The target is DNA-deoxyinosine glycosylase from Paenibacillus, possibly a single domain of it.

Target sequence: MRVQSFKPVIHETCRILILGSMPGVKSLQEHQYYAHPRNHFWPILYGLFDKTPVSDYEQRLQFAQSKGFGLWDVLGECEREGSLDTNIQHAVPNDFAGLQVTYPQIHHFFFNGAKAYELFMRHCASQVSLEHVTLHKLPSTSPANTASLASKLEQWRTELQSVSMHSHFDME

Starting minibinder, 68 residues: MSKMEKLFFIEEKLIDLIEFLKEKKETASGEDREEVEKLLDFVAEKYEFFHDNMGNEEVVKAFLKLFQ

Predicted structure:
């Protein structure tokens, strides 16, 4: 059975791309980025602006876009046969070279968790011009990351504020 | 239950166990706290394995057998 990640949520005004590895079960079921109620992504994203998430998903996407955030995942498709060790051989990464052509104004990739970063470096980094993109690692918002919401939010704030000092990205 | 509903049920059970162990860690002390921490780390690792392998047909098949 194939698992497909979602289309990117990117607008020409986006300056920062947030990247997960691939959607979890609740996200696939709902067809929404970071849909599980215990995933800290939406609380953190809104918390960067001293707000709480609204319940409507389309409004949450509009909020992210209005703040300059694009959303995507590293893997576009995953199909596996045999043991777990062979899973990566059949993983189809998303086309980041094509992304850079379409959205050359995105100079910052923020990886939601170490797994997303590792997958990107393994499968995608050779197709990307890294002279024009800075890669950043963020603590995962997954329920498996047992740190407090407040702790994760402060780490996200610190990383994202460093970008705001170098670009027109507005945290207001 | 559909295939996705079964997988969601498993995801919920793993996350519920993580949250339970987080609560137990906060009230435990000494060796009990250390054992709870080890168990929490183990369960969190298995949840990540589950999450990362939703595209692996053999892994999914194994999980779905829990509903037979």
């Amino acid at each position: 059975m194939r698992v497909q990640s979602f289309k990117p949520v990117i607008h020409e005004t986006c300056r920062i791309l947030i990247l997960g590895s691939m959607p979890g079960v609740k996200s696939l079921q709902e067809h929404q980025y970071y849909a599980h109620p215990r995933n800290h992504f939406w609380p953190i994203l809104y918390g960067l602006f001293d707000k709480t998430p609204v319940s409507d998903y389309e409004q949450r996407l509009q909020f992210a876009q209005s703040k300059g955030f694009g959303l995507w995942d590293v893997l576009g498709e995953c199909e596996r046969e045999g043991s777990l060790d062979t899973n990566i051989q059949h993983a189809v990464p998303n086309d980041f070279a094509g992304l850079q052509v379409t959205y050359p104004q995105i100079h910052h990739f923020f990886f939601n968790g170490a797994k997303a970063y590792e997958l990107f470096m393994r499968h995608c980094a050779s197709q990307v011009s890294l002279e024009h993109v800075t890669l950043h690692k963020l603590p995962s918002t997954s329920p498996a990351n047992t740190a407090s919401l407040a702790s994760k939010l402060e780490q996200w704030r610190t990383e994202l504020q460093s970008v705001s000092m170098h670009s027109h990205f507005d945290m207001e | 239950m559909s295939k996705m509903e079964k997988l969601f049920f498993i995801e919920e059970k793993l996350i519920d166990l993580i949250e339970f162990l987080k609560e137990k860690k906060e009230t435990a002390s000494g060796e009990d706290r250390e054992e709870v921490e080890k168990l929490l780390d183990f369960v969190a690792e298995k949840y990540e394995f589950f999450h990362d392998n939703m595209g692996n047909e053999e892994v999914v098949k194994a999980f779905l057998k829990l509903f037979q």

All the structures and binding outcomes that follow are computed predictions, not laboratory measurements.

## Variant 1: F50→N

With F50→N, in the binder's second helix, predicted binding is weaker. The original phenylalanine rests against the target's V25, a natural pairing of hydrophobic side chains. Asparagine is smaller and polar, so it probably covers that valine poorly, though the variant cannot be placed on the target reliably enough to tell. The starting sequence remains the working design.

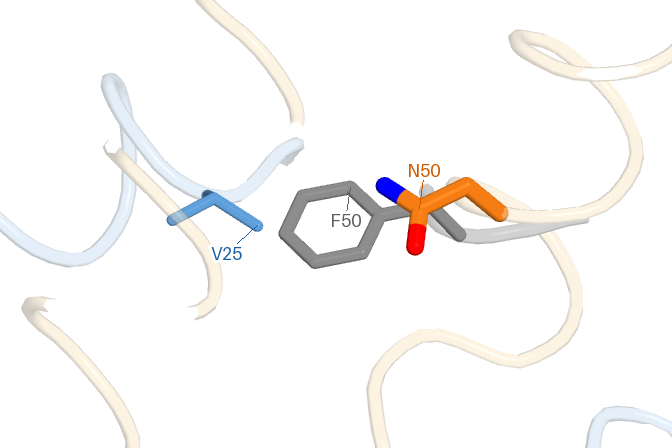
F50→N beside target V25, with the old side chain in gray, the new one in orange and the target in blue. The close-ups each come from a single predicted structure, whose polar contacts are dashed; the discussion ignores those that don't recur across predictions.

## Variant 2: E11→G

E11→G, in the first helix, is expected to give a weaker binder and is dropped. The glutamate lies against target V25 and hydrogen-bonds to the backbone of V25 and K26. With glycine, no dependable bound structure emerges. Losing the side chain presumably removes an anchor, and glycine's flexibility may also loosen the helix.

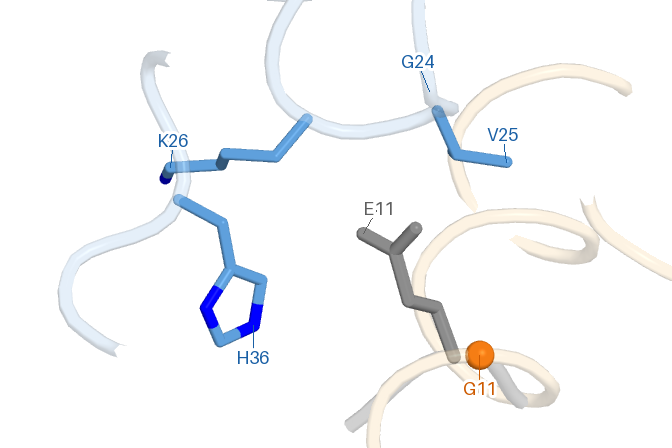
E11→G with target residues G24, V25, K26 and H36.

## Variant 3: D52→Y

Predicted binding is about the same after D52→Y, late in the second helix. Aspartate only grazes the target's M22, R80 and K115, whereas tyrosine settles against S21, M22 and K115 and hydrogen-bonds to S21.

Nearby, binder M54 gains contact with target G24, but binder H51 loses its hydrogen bond to the G24 backbone, and binder Y47 parts from target P143. The gains and losses may cancel. The working design keeps D52.

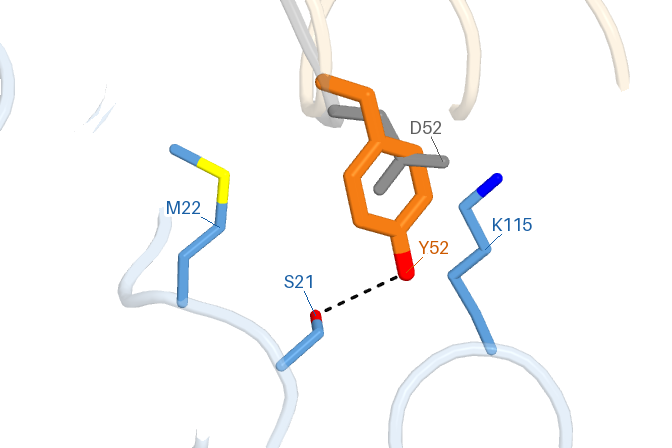
D52→Y among target residues S21, M22 and K115.

## Variant 4: Y47→F

Y47→F, in the second helix, leaves predicted binding essentially unchanged and is not adopted. Phenylalanine sits on the target's P143 and A144 just as tyrosine does, although binder H51 loses its bond to the backbone of target G24. The tyrosine hydroxyl seems to add little against these nonpolar residues.

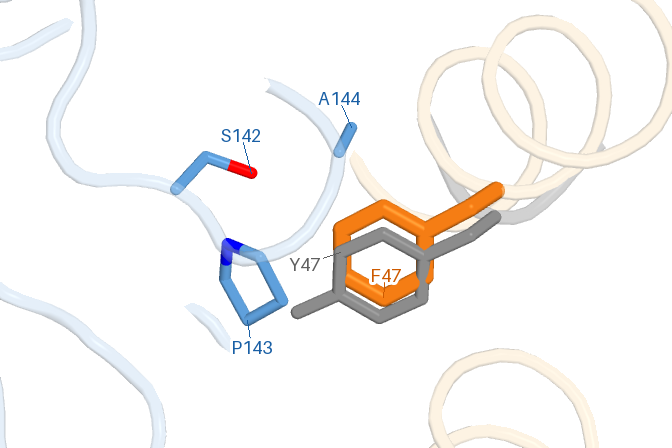
Y47→F next to target S142, P143 and A144.

## Variant 5: D52→F

The modelled interface neither improves nor deteriorates with D52→F, so the aspartate stays. Like tyrosine, phenylalanine turns a glancing approach into packing against target S21, M22 and K115, this time without a hydrogen bond. Target G24 again gains contact with binder M54 and loses its bond to binder H51. Both rings add contact at this end of the second helix, yet neither brings a predicted benefit.

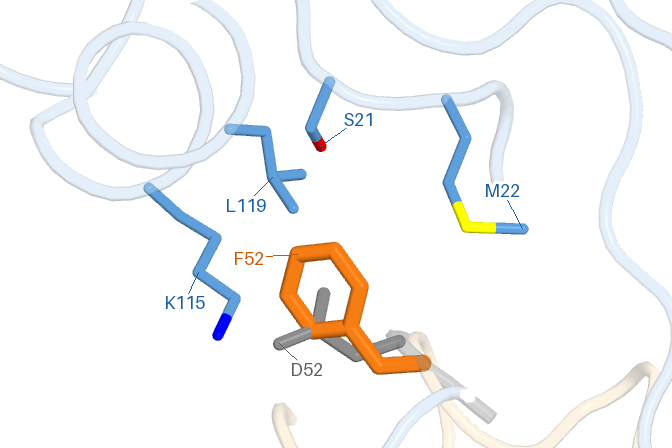
D52→F with target residues S21, M22, K115 and L119.

## Variant 6: Y47→V

The Y47→V variant is expected to be a weaker binder and is set aside. Its position on the target is too uncertain for contacts to be read. Since phenylalanine is tolerated here, the likely problem is the missing ring: valine may be too short to span the gap from the second helix to target P143 and A144.

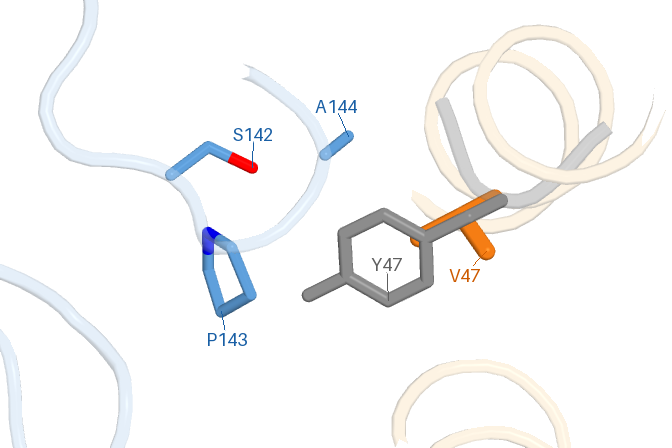
Y47→V alongside target S142, P143 and A144.

## Variant 7: F8→V

With F8→V, in the first helix, predicted binding is much stronger. Phenylalanine leans on the target's K26 and Q29. Valine keeps those contacts and also meets target V25, which suggests that a compact hydrophobic group fits this spot better than a broad ring.

Other contacts shift too. The salt bridge to target R38 passes from binder D16 to E19, binder N53 packs against target R80, and binder E11 gives up its hydrogen bond to the backbone of target V25. The gain may therefore reflect a wider resettling of the binder. F8→V joins the working design.

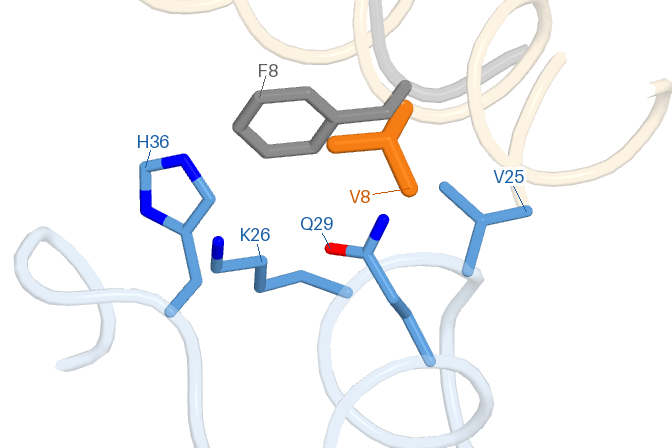
F8→V with target residues V25, K26, Q29 and H36.

## Variant 8: I18→S

The modelled interface deteriorates sharply with I18→S, further along the first helix. Isoleucine only brushes target P143 and T146, and serine makes no lasting contact. New hydrogen bonds to the target backbone appear elsewhere, but binder L7, V8 and E11 lose their packing against target M1, K26 and H36, respectively.

The direct contacts of I18 hardly explain so large an effect. It may instead help hold the binder's helices together, a job poorly suited to a small polar residue. Isoleucine is retained.

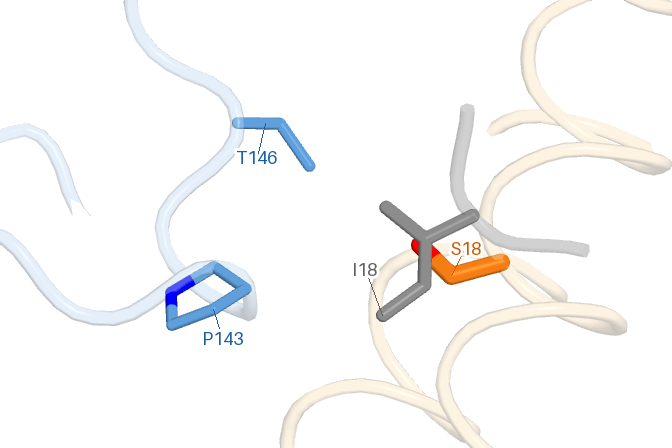
I18→S near target P143 and T146.

## Variant 9: F50→L

F50→L, in the second helix, makes predicted binding much weaker and is discarded. Leucine is hydrophobic, but it fails to maintain phenylalanine's contact with target V25. Binder M4, V8 and E11 also slip away from target Q29, K26 and H36, respectively, despite some gains elsewhere. Together with the asparagine result, this suggests that position 50 needs the reach and flat shape of the ring.

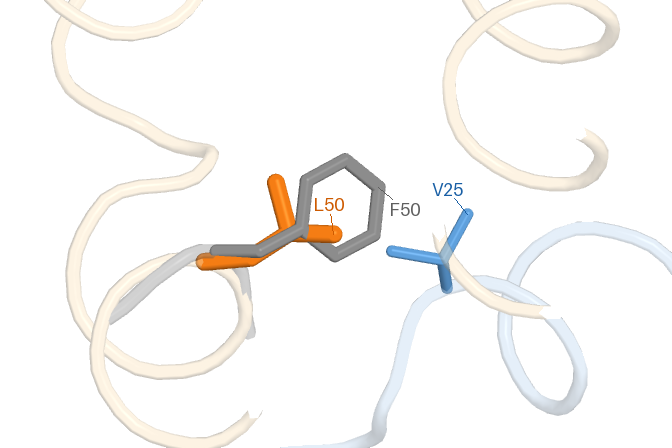
F50→L beside target V25.

## Variant 10: I15→V

I15→V, in the first helix, is expected to bind about as well as the working design, which stays as it is. Valine is a carbon smaller but still touches target H36, R38 and P143, apparently enough to do the same job. Binder H51 loses its bond to the backbone of target G24, and binder N53 lets go of target R80, at no clear cost.

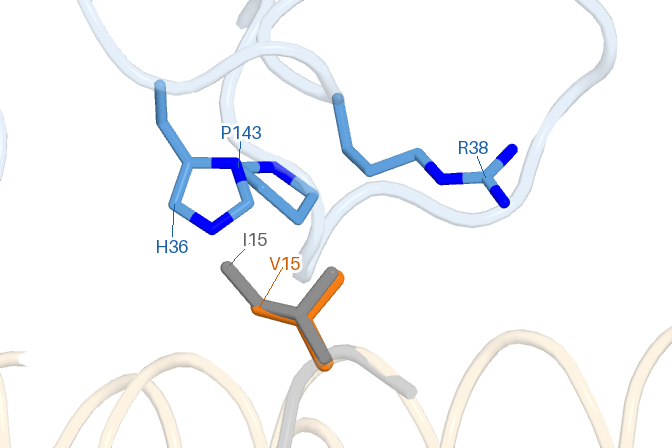
I15→V with target residues H36, R38 and P143.

## Variant 11: E11→W

Predicted binding is far weaker with E11→W, and the mutation is rejected. In the working design, this first-helix glutamate fits against target V25 and H36 while hydrogen-bonding to the backbone of target K26. The tryptophan variant yields no trustworthy complex. As with glycine, the hydrogen-bond acceptor is gone, and the bulky ring may crowd the site as well.

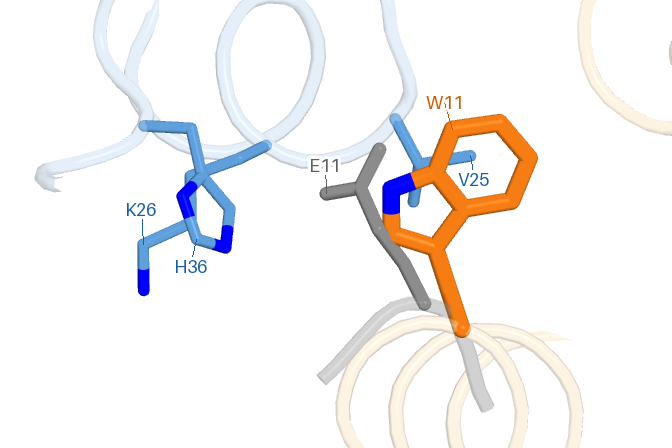
E11→W among target V25, K26 and H36.

## Variant 12: G55→T

With G55→T, in the loop between the second and third helices, the modelled interface improves greatly. Glycine forms backbone-to-backbone hydrogen bonds with target M1 and R80. Threonine keeps only the bond to M1, but now packs against target M1 and V3.

Binder M54 also reaches target L28, while binder V8, E12 and Y47 lose packing against target K26, H36 and P143, respectively. Threonine plausibly fills space that glycine leaves empty, and its branched side chain may steady the loop. The working design now carries both F8→V and G55→T.

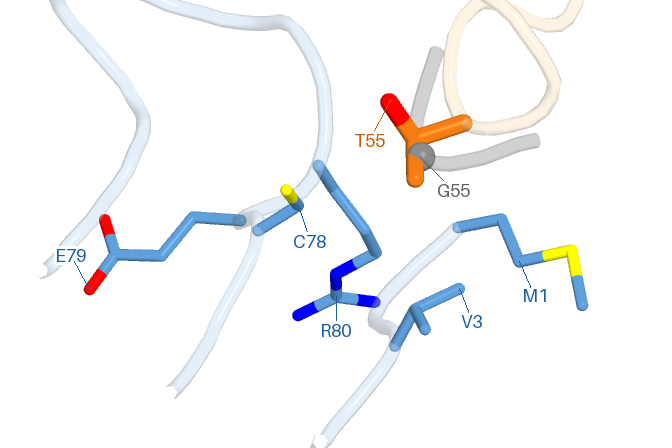
G55→T with target residues M1, V3, C78, E79 and R80.

## Variant 13: A44→I

A44→I, in the second helix, is expected to produce a weaker binder, so alanine stays. Its methyl group sits against target A144, whereas isoleucine merely skims A144 and T146. Although binder I18 picks up contact with A144, binder E48 loses it, and binder H51 loses its hydrogen bond to the backbone of target M22. The larger side chain may be propping apart surfaces that otherwise lie close.

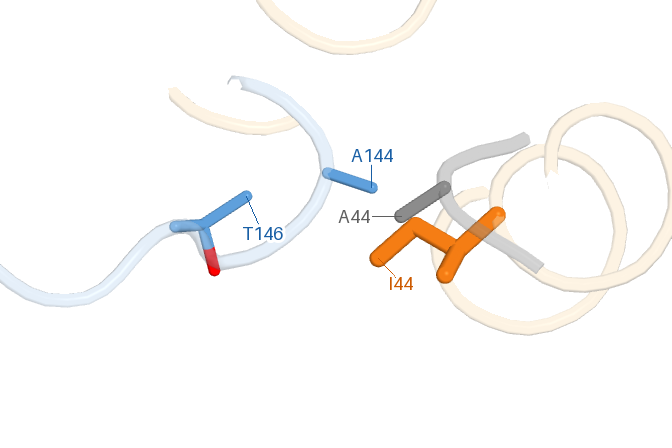
A44→I near target A144 and T146.

## Variant 14: E11→Q

E11→Q weakens predicted binding and is not carried forward. From the first helix, glutamine still touches target V25 and bonds to the K26 backbone, but no longer packs against H36. Neighbouring binder residues gain some packing, while binder T55 loses its hold on target M1.

Glycine, tryptophan and now glutamine all fall short here. That points to the charged carboxylate itself, which generally accepts hydrogen bonds more strongly than a neutral amide.

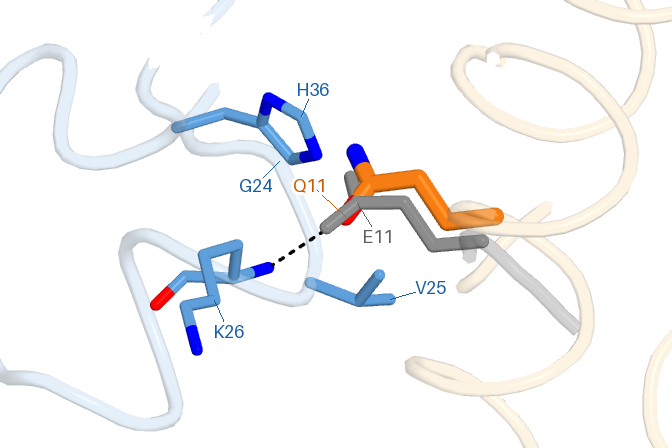
E11→Q with target residues G24, V25, K26 and H36.

## Variant 15: N56→D

The loop mutation N56→D makes no real difference to predicted binding. Asparagine has only a fleeting contact with target N87. Aspartate packs against target R80 and forms a salt bridge with it, while binder T55 gains contact with target C78. The attraction may do little more than repay the cost of pulling water away from the charges. The working design keeps N56.

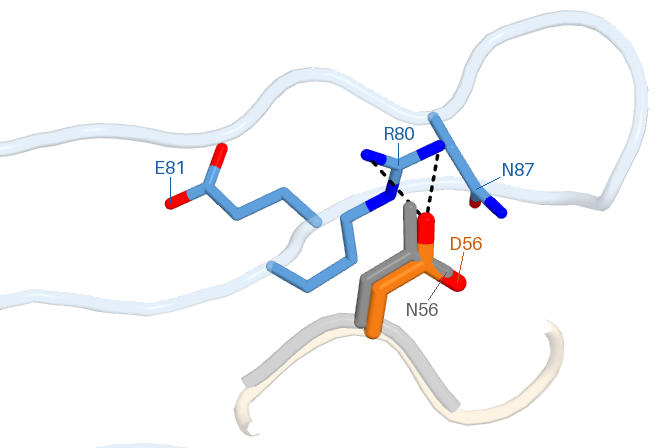
N56→D alongside target R80, E81 and N87.

## Variant 16: K61→D

Predicted binding holds steady with K61→D, a charge reversal in the third helix. Neither side chain consistently touches the target, which probably explains the tolerance. Binder T55 again picks up target C78 without evident benefit, and the mutation is left out.

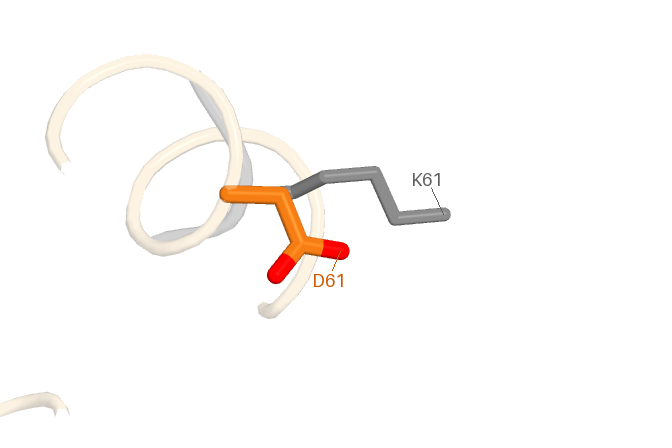
K61→D, with no target residue close enough to be drawn.

## Variant 17: E12→M

With E12→M, in the first helix, the design is expected to be a much weaker binder. Glutamate hydrogen-bonds to the target's H36, while methionine finds no stable partner on the target. The histidine appears to need a good polar partner here, for which a flexible hydrophobic chain is no substitute. E12 is retained.

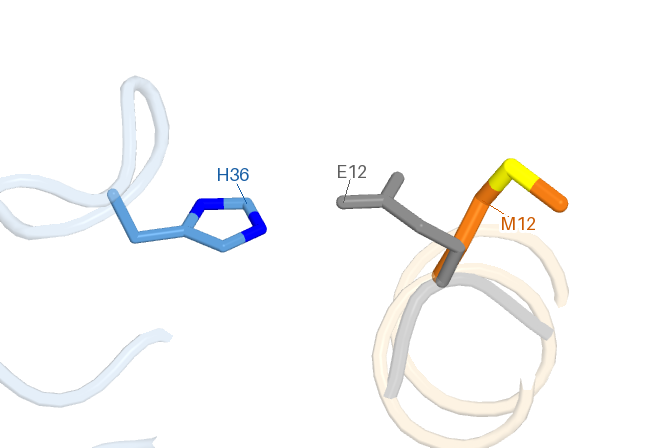
E12→M beside target H36.

## Variant 18: E19→V

The modelled interface deteriorates with E19→V, also in the first helix. Glutamate both packs against target R38 and forms a salt bridge with it, and valine preserves only the packing. New contacts from binder K22 to the backbone of target T146, and from binder E58 to target L84, apparently cannot make up for the lost charge pair. The glutamate stays.

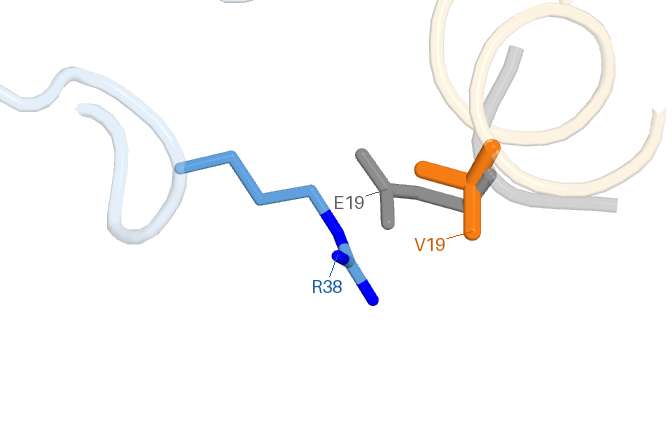
E19→V next to target R38.

## Variant 19: M54→K

M54→K, in the loop after the second helix, leaves predicted binding about level and is not adopted. Methionine rests on target L28. Lysine instead lies against target V25 and hydrogen-bonds to the backbone of target P23, while binder T55 gains contact with target C78. With its long hydrocarbon stem and polar tip, lysine seems to trade one set of contacts for another of similar worth.

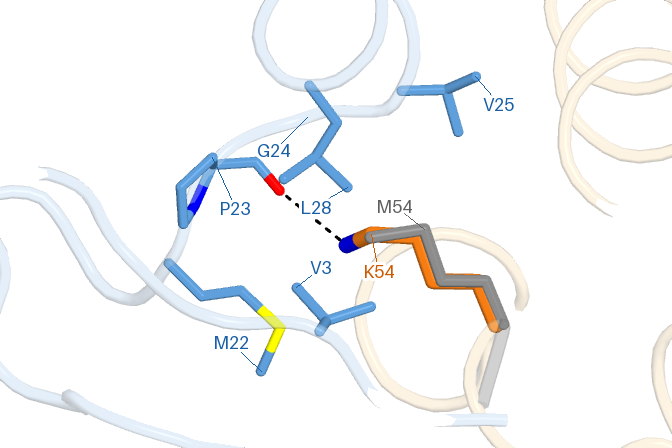
M54→K among target residues including P23, V25 and L28.

## What this target wants

The best design overall combines F8→V and G55→T. Its interface is modelled with confidence, and its predicted binding is much stronger than that of the starting sequence.

Final sequence: MSKMEKLVFIEEKLIDLIEFLKEKKETASGEDREEVEKLLDFVAEKYEFFHDNMTNEEVVKAFLKLFQ

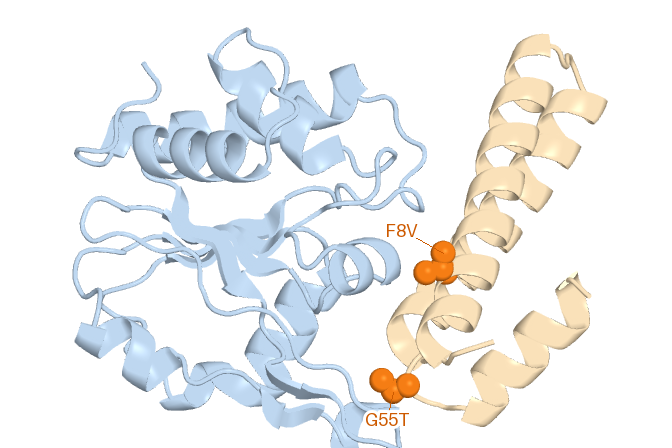
The whole final complex, with the target in pale blue, the binder in pale orange and the changed side chains, V8 and T55, as orange spheres.

Around target V25, the predictions favor hydrophobic side chains of particular shapes: a compact valine at binder position 8, and phenylalanine over leucine or asparagine at 50. Against target A144, they favor a small residue at binder position 44 and an aromatic ring at 47. In the binder's loop, they favor threonine at 55, which adds packing against target M1 and V3 to a backbone hydrogen bond.

The key polar contacts come from glutamates on the binder's first helix. E11 bonds to the backbone of target K26, E12 to target H36, and E19 pairs with target R38. Between them, position 15 accepts either isoleucine or valine.

The predictions argue against replacing those glutamates, adding bulk at 44, removing the rings at 47 or 50, or making I18 small and polar, even though it scarcely meets the target. The substitutions tried at binder positions 52, 54, 56 and 61 are tolerated but bring no predicted gain, even where they add contacts.